Effects of mutations in a nanobody designed against an Actinomycetes VOC family protein

The target was a VOC family protein from Actinomycetes, possibly a single domain of it: MARLHDIVIDCARPAVTARFWAAALDGYAVAPYDDAELARLRALGIAGPEDDPTVLVEPRGVGPRLWCRLVPEPKRTRNRLHLDLVSPAPP

The starting nanobody binder, numbered sequentially like the target, was: QVQLQESGGGLVQAGGSLRLSCAASGSTSLIVAMGWYRQAPGKEREFVAGILSTGKTNYADSVKGRFTISRDNDTVYLQMNSLKPEDTAVYYCAALAYLSPTSPFPSQYWGQGTQVTVSS

Modelled complex:
């Protein structure tokens, strides 16, 4: 049986989109930028967390991780458009 | 997955200009950032300039106001003006690309490098 582990959201502004979902989803937060994460950004030539092309929104408990990633192509993507936020109804 | 080919290096007098080019091939639709690094003899490789797929640029303090990064499709350019002997290094093109169309995990790809030598 497969389990949902990661959800990938293509977006124009990963840091902004990540903060939106952390505020919208109960029990989720933008993963903190500790020294290791800041070193990762420096190694990639990224100025800081606001420019991170891949931002993690993680559950405090059980649940899939949300990855907000910068769109790779110049034209806009539509596949991050709309999630209907419903309470889980596990079988 | 992504291959990078630099060109445009060479010998130039201090105060002069040089334009580096880097063409990407392969899985280029997955590229989200391109940039330039340099390594002088006896020193660690250092970031020079980068450009995100949004067009946003970032520069090392040592090159701000002198170097300009730009992108045209899958080719990135570095315009280097007011060159100094301290800019002498091997310049490497780099690209940050996702591992697959659905992966959130990028990998960094490197060119072979092009020598820039600035003489007095």
């Amino acid at each position: 049986m497969a389990r949902l582990h990661d959800i990938v959201i293509d977006c124009a502004r990963p840091a902004v989109t990540a903060r939106f979902w952390a505020a919208a989803l109960d029990g989720y937060a933008v993963a903190p930028y500790d020294d290791a994460e800041l070193a990762r950004l420096r190694a990639l030539g990224i100025a800081g967390p606001e420019d991170d092309p891949t931002v993690l929104v993680e559950p405090r408990g059980v649940g899939p991780r949300l990855w907000c990633r910068l769109v790779p192509e110049p034209k806009r993507t539509r596949n991050r458009l709309h999630l209907d936020l419903v309470s889980p109804a596990p079988p | 997955q992504v291959q990078l080919q630099e060109s445009g290096g060479g010998l130039v007098q201090a105060g002069g200009s040089l334009r580096l080019s880097c063409a990407a091939s392969g899985s280029t639709s997955l590229i989200v950032a391109m940039g330039w690094y340099r390594q002088a003899p006896g020193k660690e490789r250092e970031f020079v300039a980068g450009i995100l797929s949004t067009g946003k640029t970032n520069y090392a303090d040592s090159v701000k106001g002198r170097f300009t990064i730009s992108r045209d499709n899958d080719t990135v350019y570095l315009q280097m003006n007011s060159l100094k002997p301290e800019d002498t290094a091997v310049y490497y093109c780099a690209a940050l690309a996702y591992l697959s169309p659905t992966s959130p995990f990028p990998s960094q790809y490197w060119g072979q490098g092009t020598q820039v030598t600035v003489s007095s």

All structures and outcomes described here were predicted, and none was measured.

In trial 1, the CDR3 mutations Y98E and Q108Y were predicted to be severely damaging, so the starting design remained the template, the best design so far. Binder Y98 had lain against target R69 and hydrogen-bonded to the backbone of P53 and L70, whereas binder Q108 had only grazed target A43 and L44. The mutant could not be placed reliably on the target, with loss of the well-connected tyrosine the likelier cause.

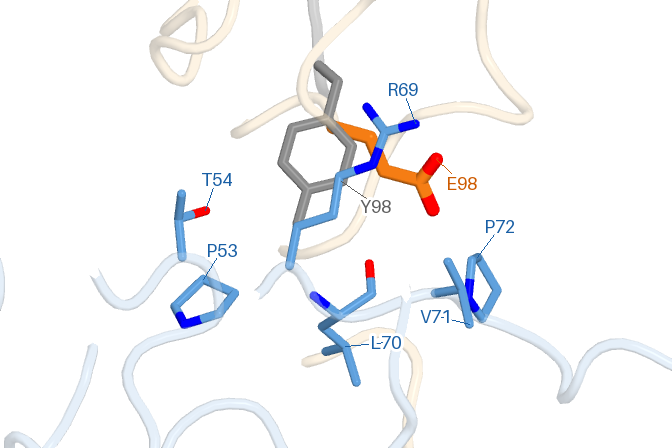
Y98E near target P53, R69 and L70, with the old side chain gray, the new one orange and target residues blue. In every panel, a dashed line is a polar contact in that particular model; the description keeps to bonds found in a majority of the models.

Trial 2, K56S in CDR2, left predicted binding about the same and was not retained. The lysine had formed a salt bridge with target D51, which serine hardly reached, suggesting that this charge pair contributed little.

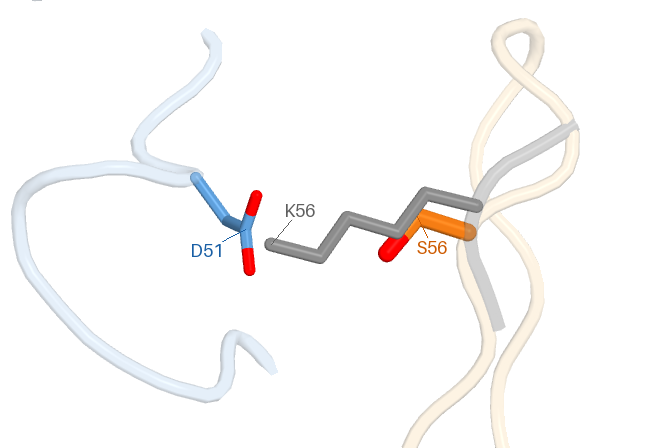
K56S beside target D51.

Trial 3 combined L30I in CDR1 with K56L and was far less likely to bind, by the model. Binder L30 had only brushed target P72, and leucine at 56 could not pair with the charge of target D51. No dependable complex emerged, and since serine had been tolerated, the lost salt bridge did not explain the result.

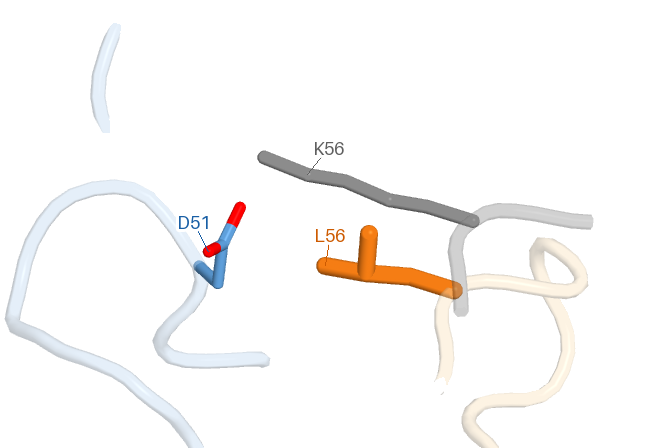
K56L beside target D51.

In trial 4, P106F in CDR3 was predicted to be advantageous and entered the template. Proline had scarcely met target T54, whereas phenylalanine rested against L44, in a target helix, and P53, in a loop. Binder Y98 also gained a hydrogen bond to target T54. The larger ring probably helped by covering nonpolar surface beyond proline's reach.

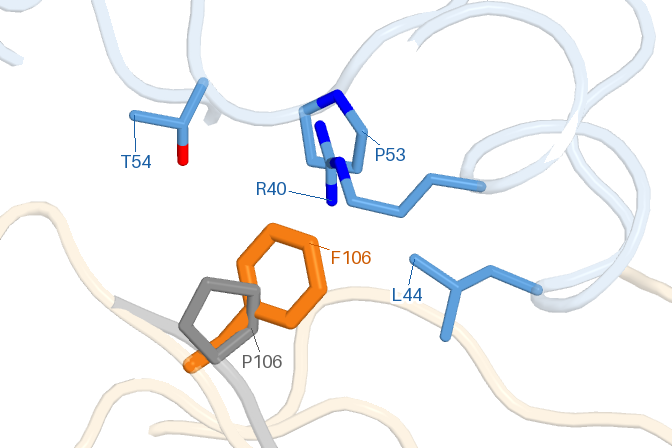
P106F among target L44, P53 and T54.

Trial 5 introduced L52W in CDR2 and P104F in CDR3, and the design was predicted to bind much worse. Binder L52 had contacted target D51, while binder P104 had sat against target strand residues V8 and W67. Either bulky replacement might have crowded the interface, but there was no trustworthy binding geometry to confirm this.

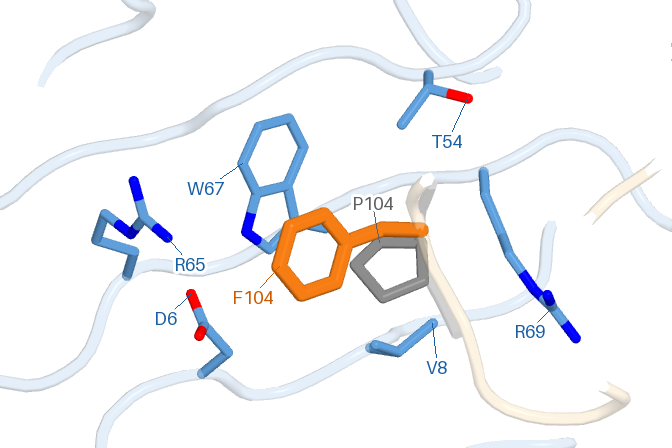
P104F near target V8, T54 and W67.

The K56Q and Y98N pair in trial 6 was predicted to be highly damaging. Binder N98 still touched target R69 but lost the hydrogen bonds to P53, T54 and L70, and binder Q56 gave up the salt bridge. Framework Y37 also lost its bonds to the target backbone at L44 and G45. Given the tolerance of K56S, removal of the aromatic ring was the stronger suspect.

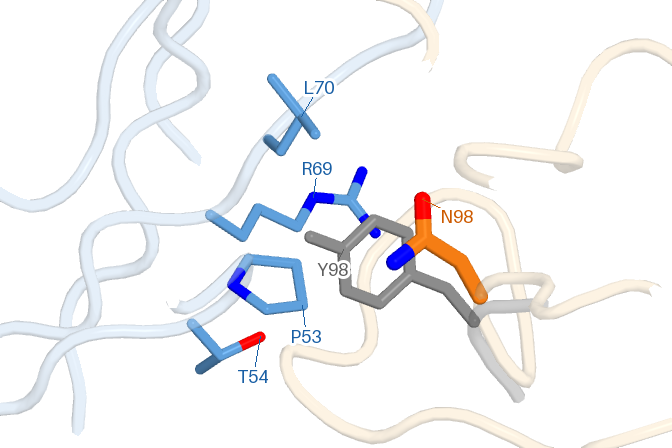
Y98N near target P53, T54, R69 and L70.

With Y98E and F106Q, trial 7 was much less likely to bind, by the model, and yielded no credible complex. The mutations removed the rings facing target R69, L44 and P53. Flexible polar side chains presumably replaced them poorly, even with glutamate's charge opposite to the arginine's.

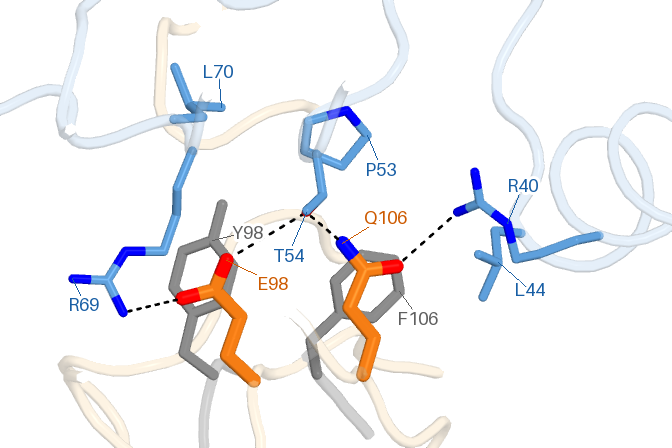
Y98E and F106Q near target L44, P53 and R69.

In trial 8, V32I in CDR1 was predicted to be tolerated, with no clear gain, and the template was unchanged. Isoleucine fitted more closely against target P53 and P72. Binder Y98, however, lost its hydrogen bonds to target P53 and T54, so gains and losses may have cancelled.

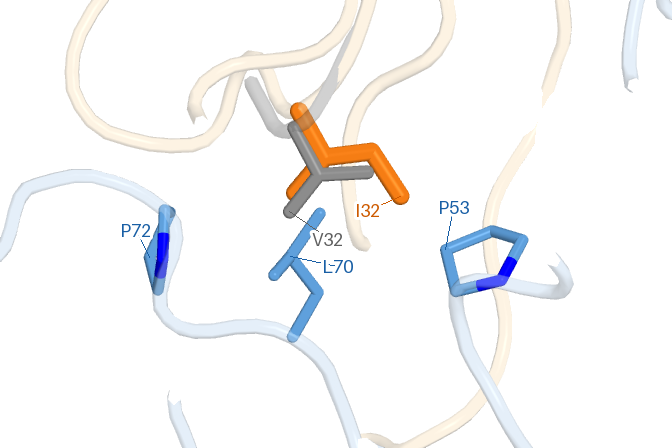
V32I beside target P53, L70 and P72.

The P104I mutant of trial 9 was predicted to bind worse. Isoleucine kept contact with target V8 and W67, but its backbone no longer bonded to target T54, and binder Y37, N58 and Y98 also lost hydrogen bonding. Proline's rigidity may have helped to position CDR3.

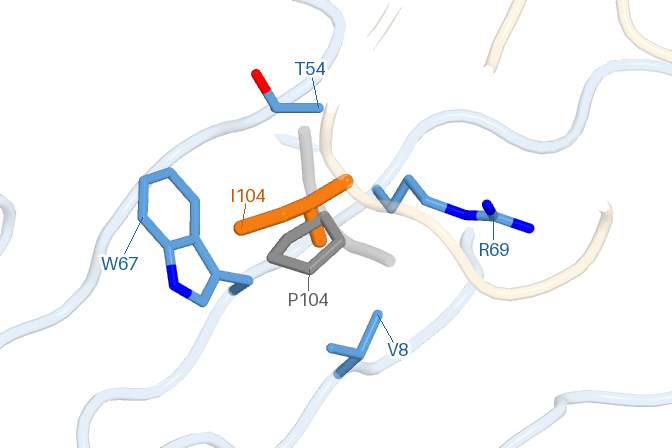
P104I near target V8, T54 and W67.

Trial 10 paired Y98F with P101S, was about as likely to bind as the template, by the model, and was not carried forward. Binder F98 lay against target P53 and R69 without tyrosine's hydrogen bonds, and binder S101 preserved proline's backbone bond to R69. Unless serine compensated, the ring at 98 mattered more than its hydroxyl.

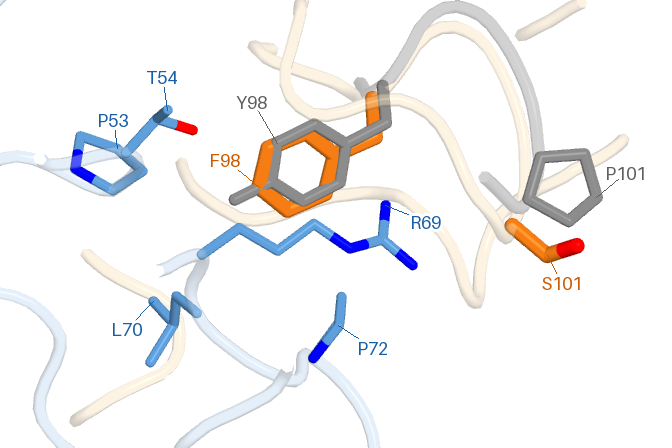
Y98F and P101S near target P53, R69 and L70.

Y98H, in trial 11, was predicted to be damaging. Histidine retained contact with target R69 and the bond to the L70 backbone, but lost the bonds to target P53 and T54. Because phenylalanine had managed without these, histidine's smaller, more polar ring was the more plausible explanation.

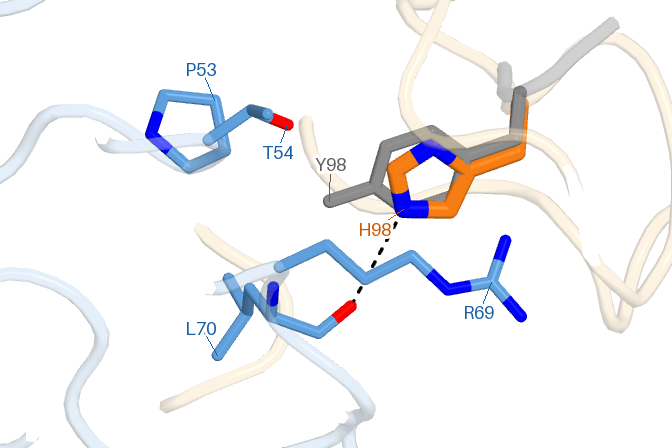
Y98H near target P53, T54, R69 and L70.

In trial 12, P104N made the design far less likely to bind, by the model. Asparagine still met target V8 and W67, but backbone bonds from binder 104 to target T54 and from binder S100 to target R69 disappeared. Like isoleucine, it removed proline's constraint, and its polarity beside a hydrophobic patch may have added to the cost.

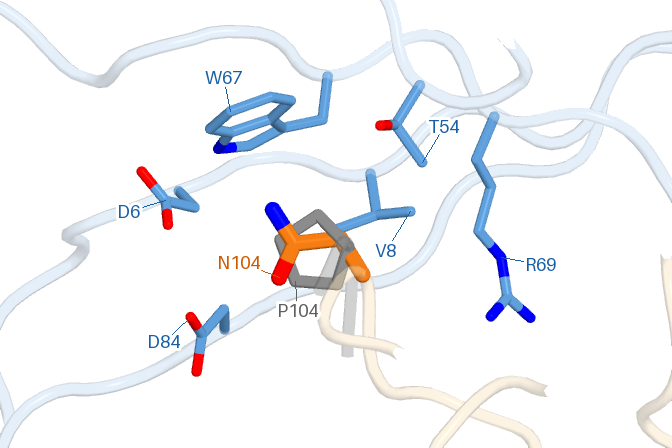
P104N near target V8, T54, W67 and R69.

Trial 13 combined V32I with T54N in the binder's CDR2 and was predicted to bind better, so both mutations joined the template. Binder I32 again nestled against target P53 and P72. Binder N54 kept threonine's contact with target L70 and added a hydrogen bond to the backbone of target A12. Since V32I alone had been neutral, the gain probably came from the longer reach of the amide, alone or together with I32.

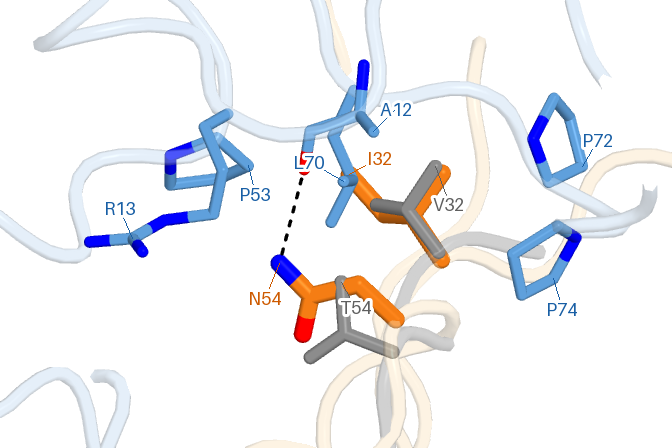
Binder V32I and T54N near target A12, P53, L70 and P72.

In trial 14, I31F and Y98M were together predicted to be strongly damaging. Binder position 31, in CDR1, only skimmed target P72 before and after. Methionine kept contact with target R69 and P72 but lost it with target T54 and L70, and binder L96 came away from target L44. A flexible hydrophobic chain apparently could not stand in for the ring.

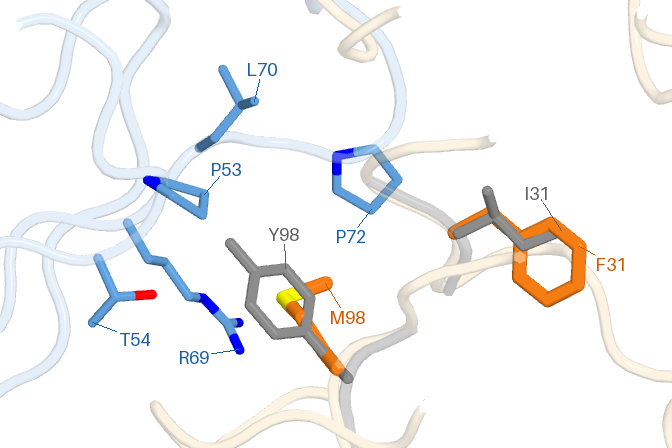
Y98M and I31F near target R69, L70 and P72.

The trial 15 design, carrying I32T and K56W, was predicted to bind far worse. Threonine touched target P53 but no longer P72, while tryptophan exchanged the salt bridge for contact with target R13 and D51. Binder S53 lost its bond to the target V71 backbone, and binder Y98 sat less closely against target T54 and L70. Neither mutation could be singled out.

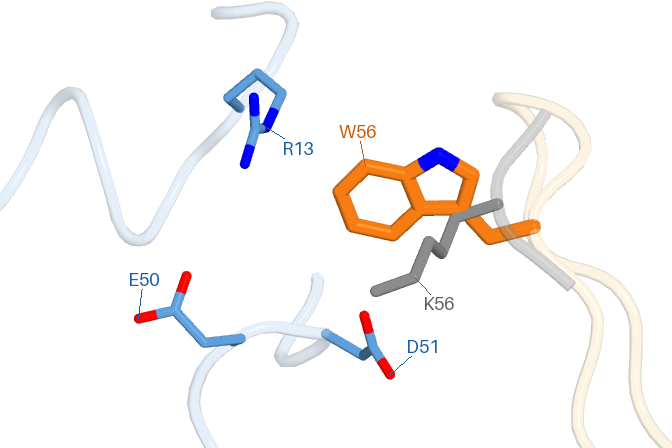
K56W near target R13, E50 and D51.

Trial 16, T102N in CDR3, was predicted to be neutral and was not adopted. Threonine had been at the fringe of target V8 and R69, whereas asparagine reached target H82 and hydrogen-bonded to it. The new bond may merely have replaced one with water.

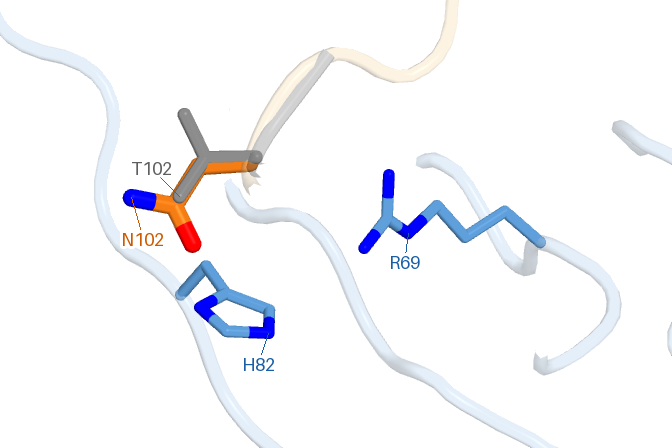
T102N beside target R69 and H82.

In trial 17, N58I in CDR2 and L96M in CDR3 made binding much less likely, by the model. Binder N58 had bonded to the target G45 backbone and touched A47, and binder L96 had leaned on target L44. Isoleucine's side chain cannot hydrogen-bond, and methionine differs from leucine in shape, but the complex was too uncertain to separate these effects.

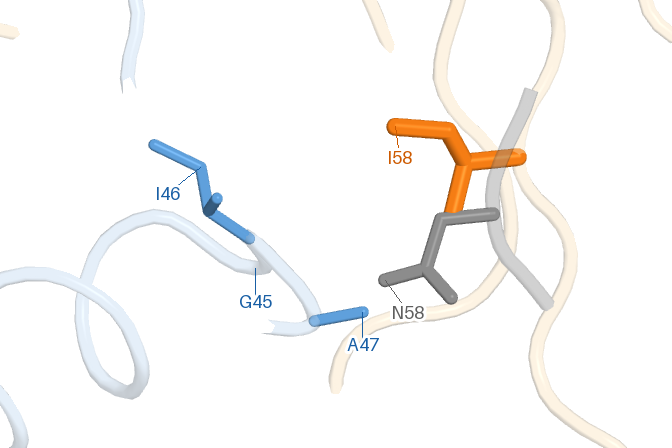
N58I beside target G45, I46 and A47.

S29N and T102E, in trial 18, were predicted to be tolerated without benefit and were not kept. Binder position 29, in CDR1, stayed marginal to target P72 and E73, as did binder 102 to target V8 and R69. Glutamate formed no salt bridge with the arginine.

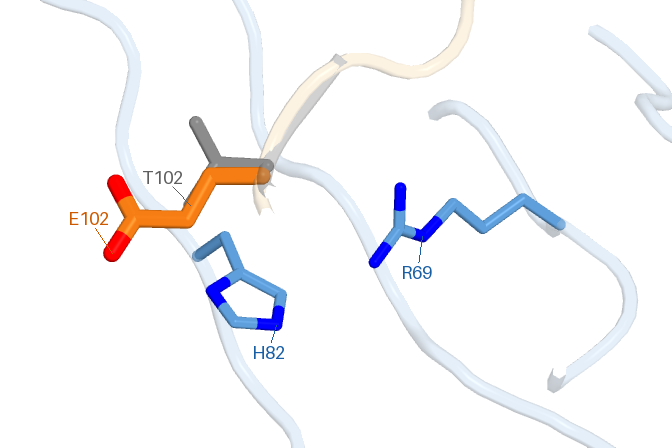
T102E beside target R69 and H82.

In trial 19, T102D left predicted binding essentially unchanged, and the template stood. Like threonine and glutamate, aspartate made only glancing contact with target V8 and R69, suggesting that a negative charge offered little here.

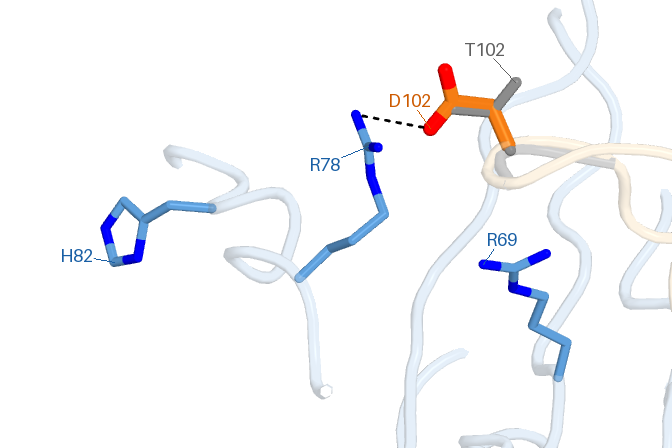
T102D near target R69, R78 and H82.

The best design, from trial 13, carried V32I, T54N and P106F and was predicted to bind far better than the starting nanobody, with a confidently modelled interface: QVQLQESGGGLVQAGGSLRLSCAASGSTSLIIAMGWYRQAPGKEREFVAGILSNGKTNYADSVKGRFTISRDNDTVYLQMNSLKPEDTAVYYCAALAYLSPTSPFFSQYWGQGTQVTVSS

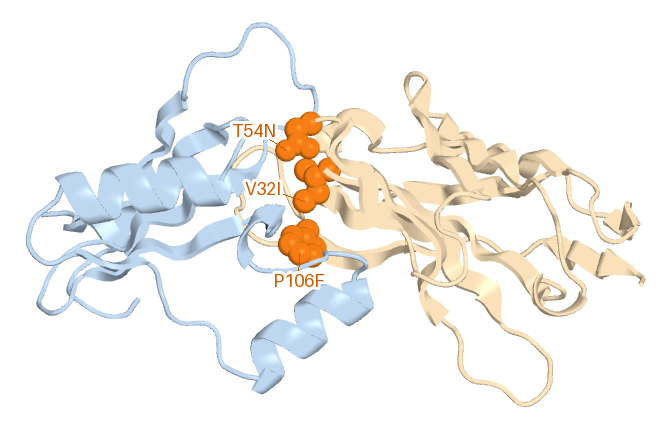
The final complex, with the target pale blue, the binder pale orange and side chains that differ from the start as orange spheres.

Overall, the predictions favored a binder with rings at key CDR3 positions: tyrosine, or probably phenylalanine, at 98 against target R69 and its neighbors, proline at 104 against target V8 and W67, and phenylalanine at 106 across target L44 and P53. They also favored asparagine at binder 54, bonded to the target A12 backbone, accompanied by isoleucine at 32. Binder Y37, S53 and N58 bonded to the target backbone, while binder L96 and F105 covered target L44 and W67, respectively, although none of these was mutated alone. Binder position 102 accepted several polar side chains, and 56 accepted serine.

The predictions argued against replacing P104 or putting smaller polar or nonaromatic residues at 98. Large hydrophobic residues at binder 52 or 56, threonine at 32, and N58I with L96M also appeared best avoided, though that evidence came only from paired mutations.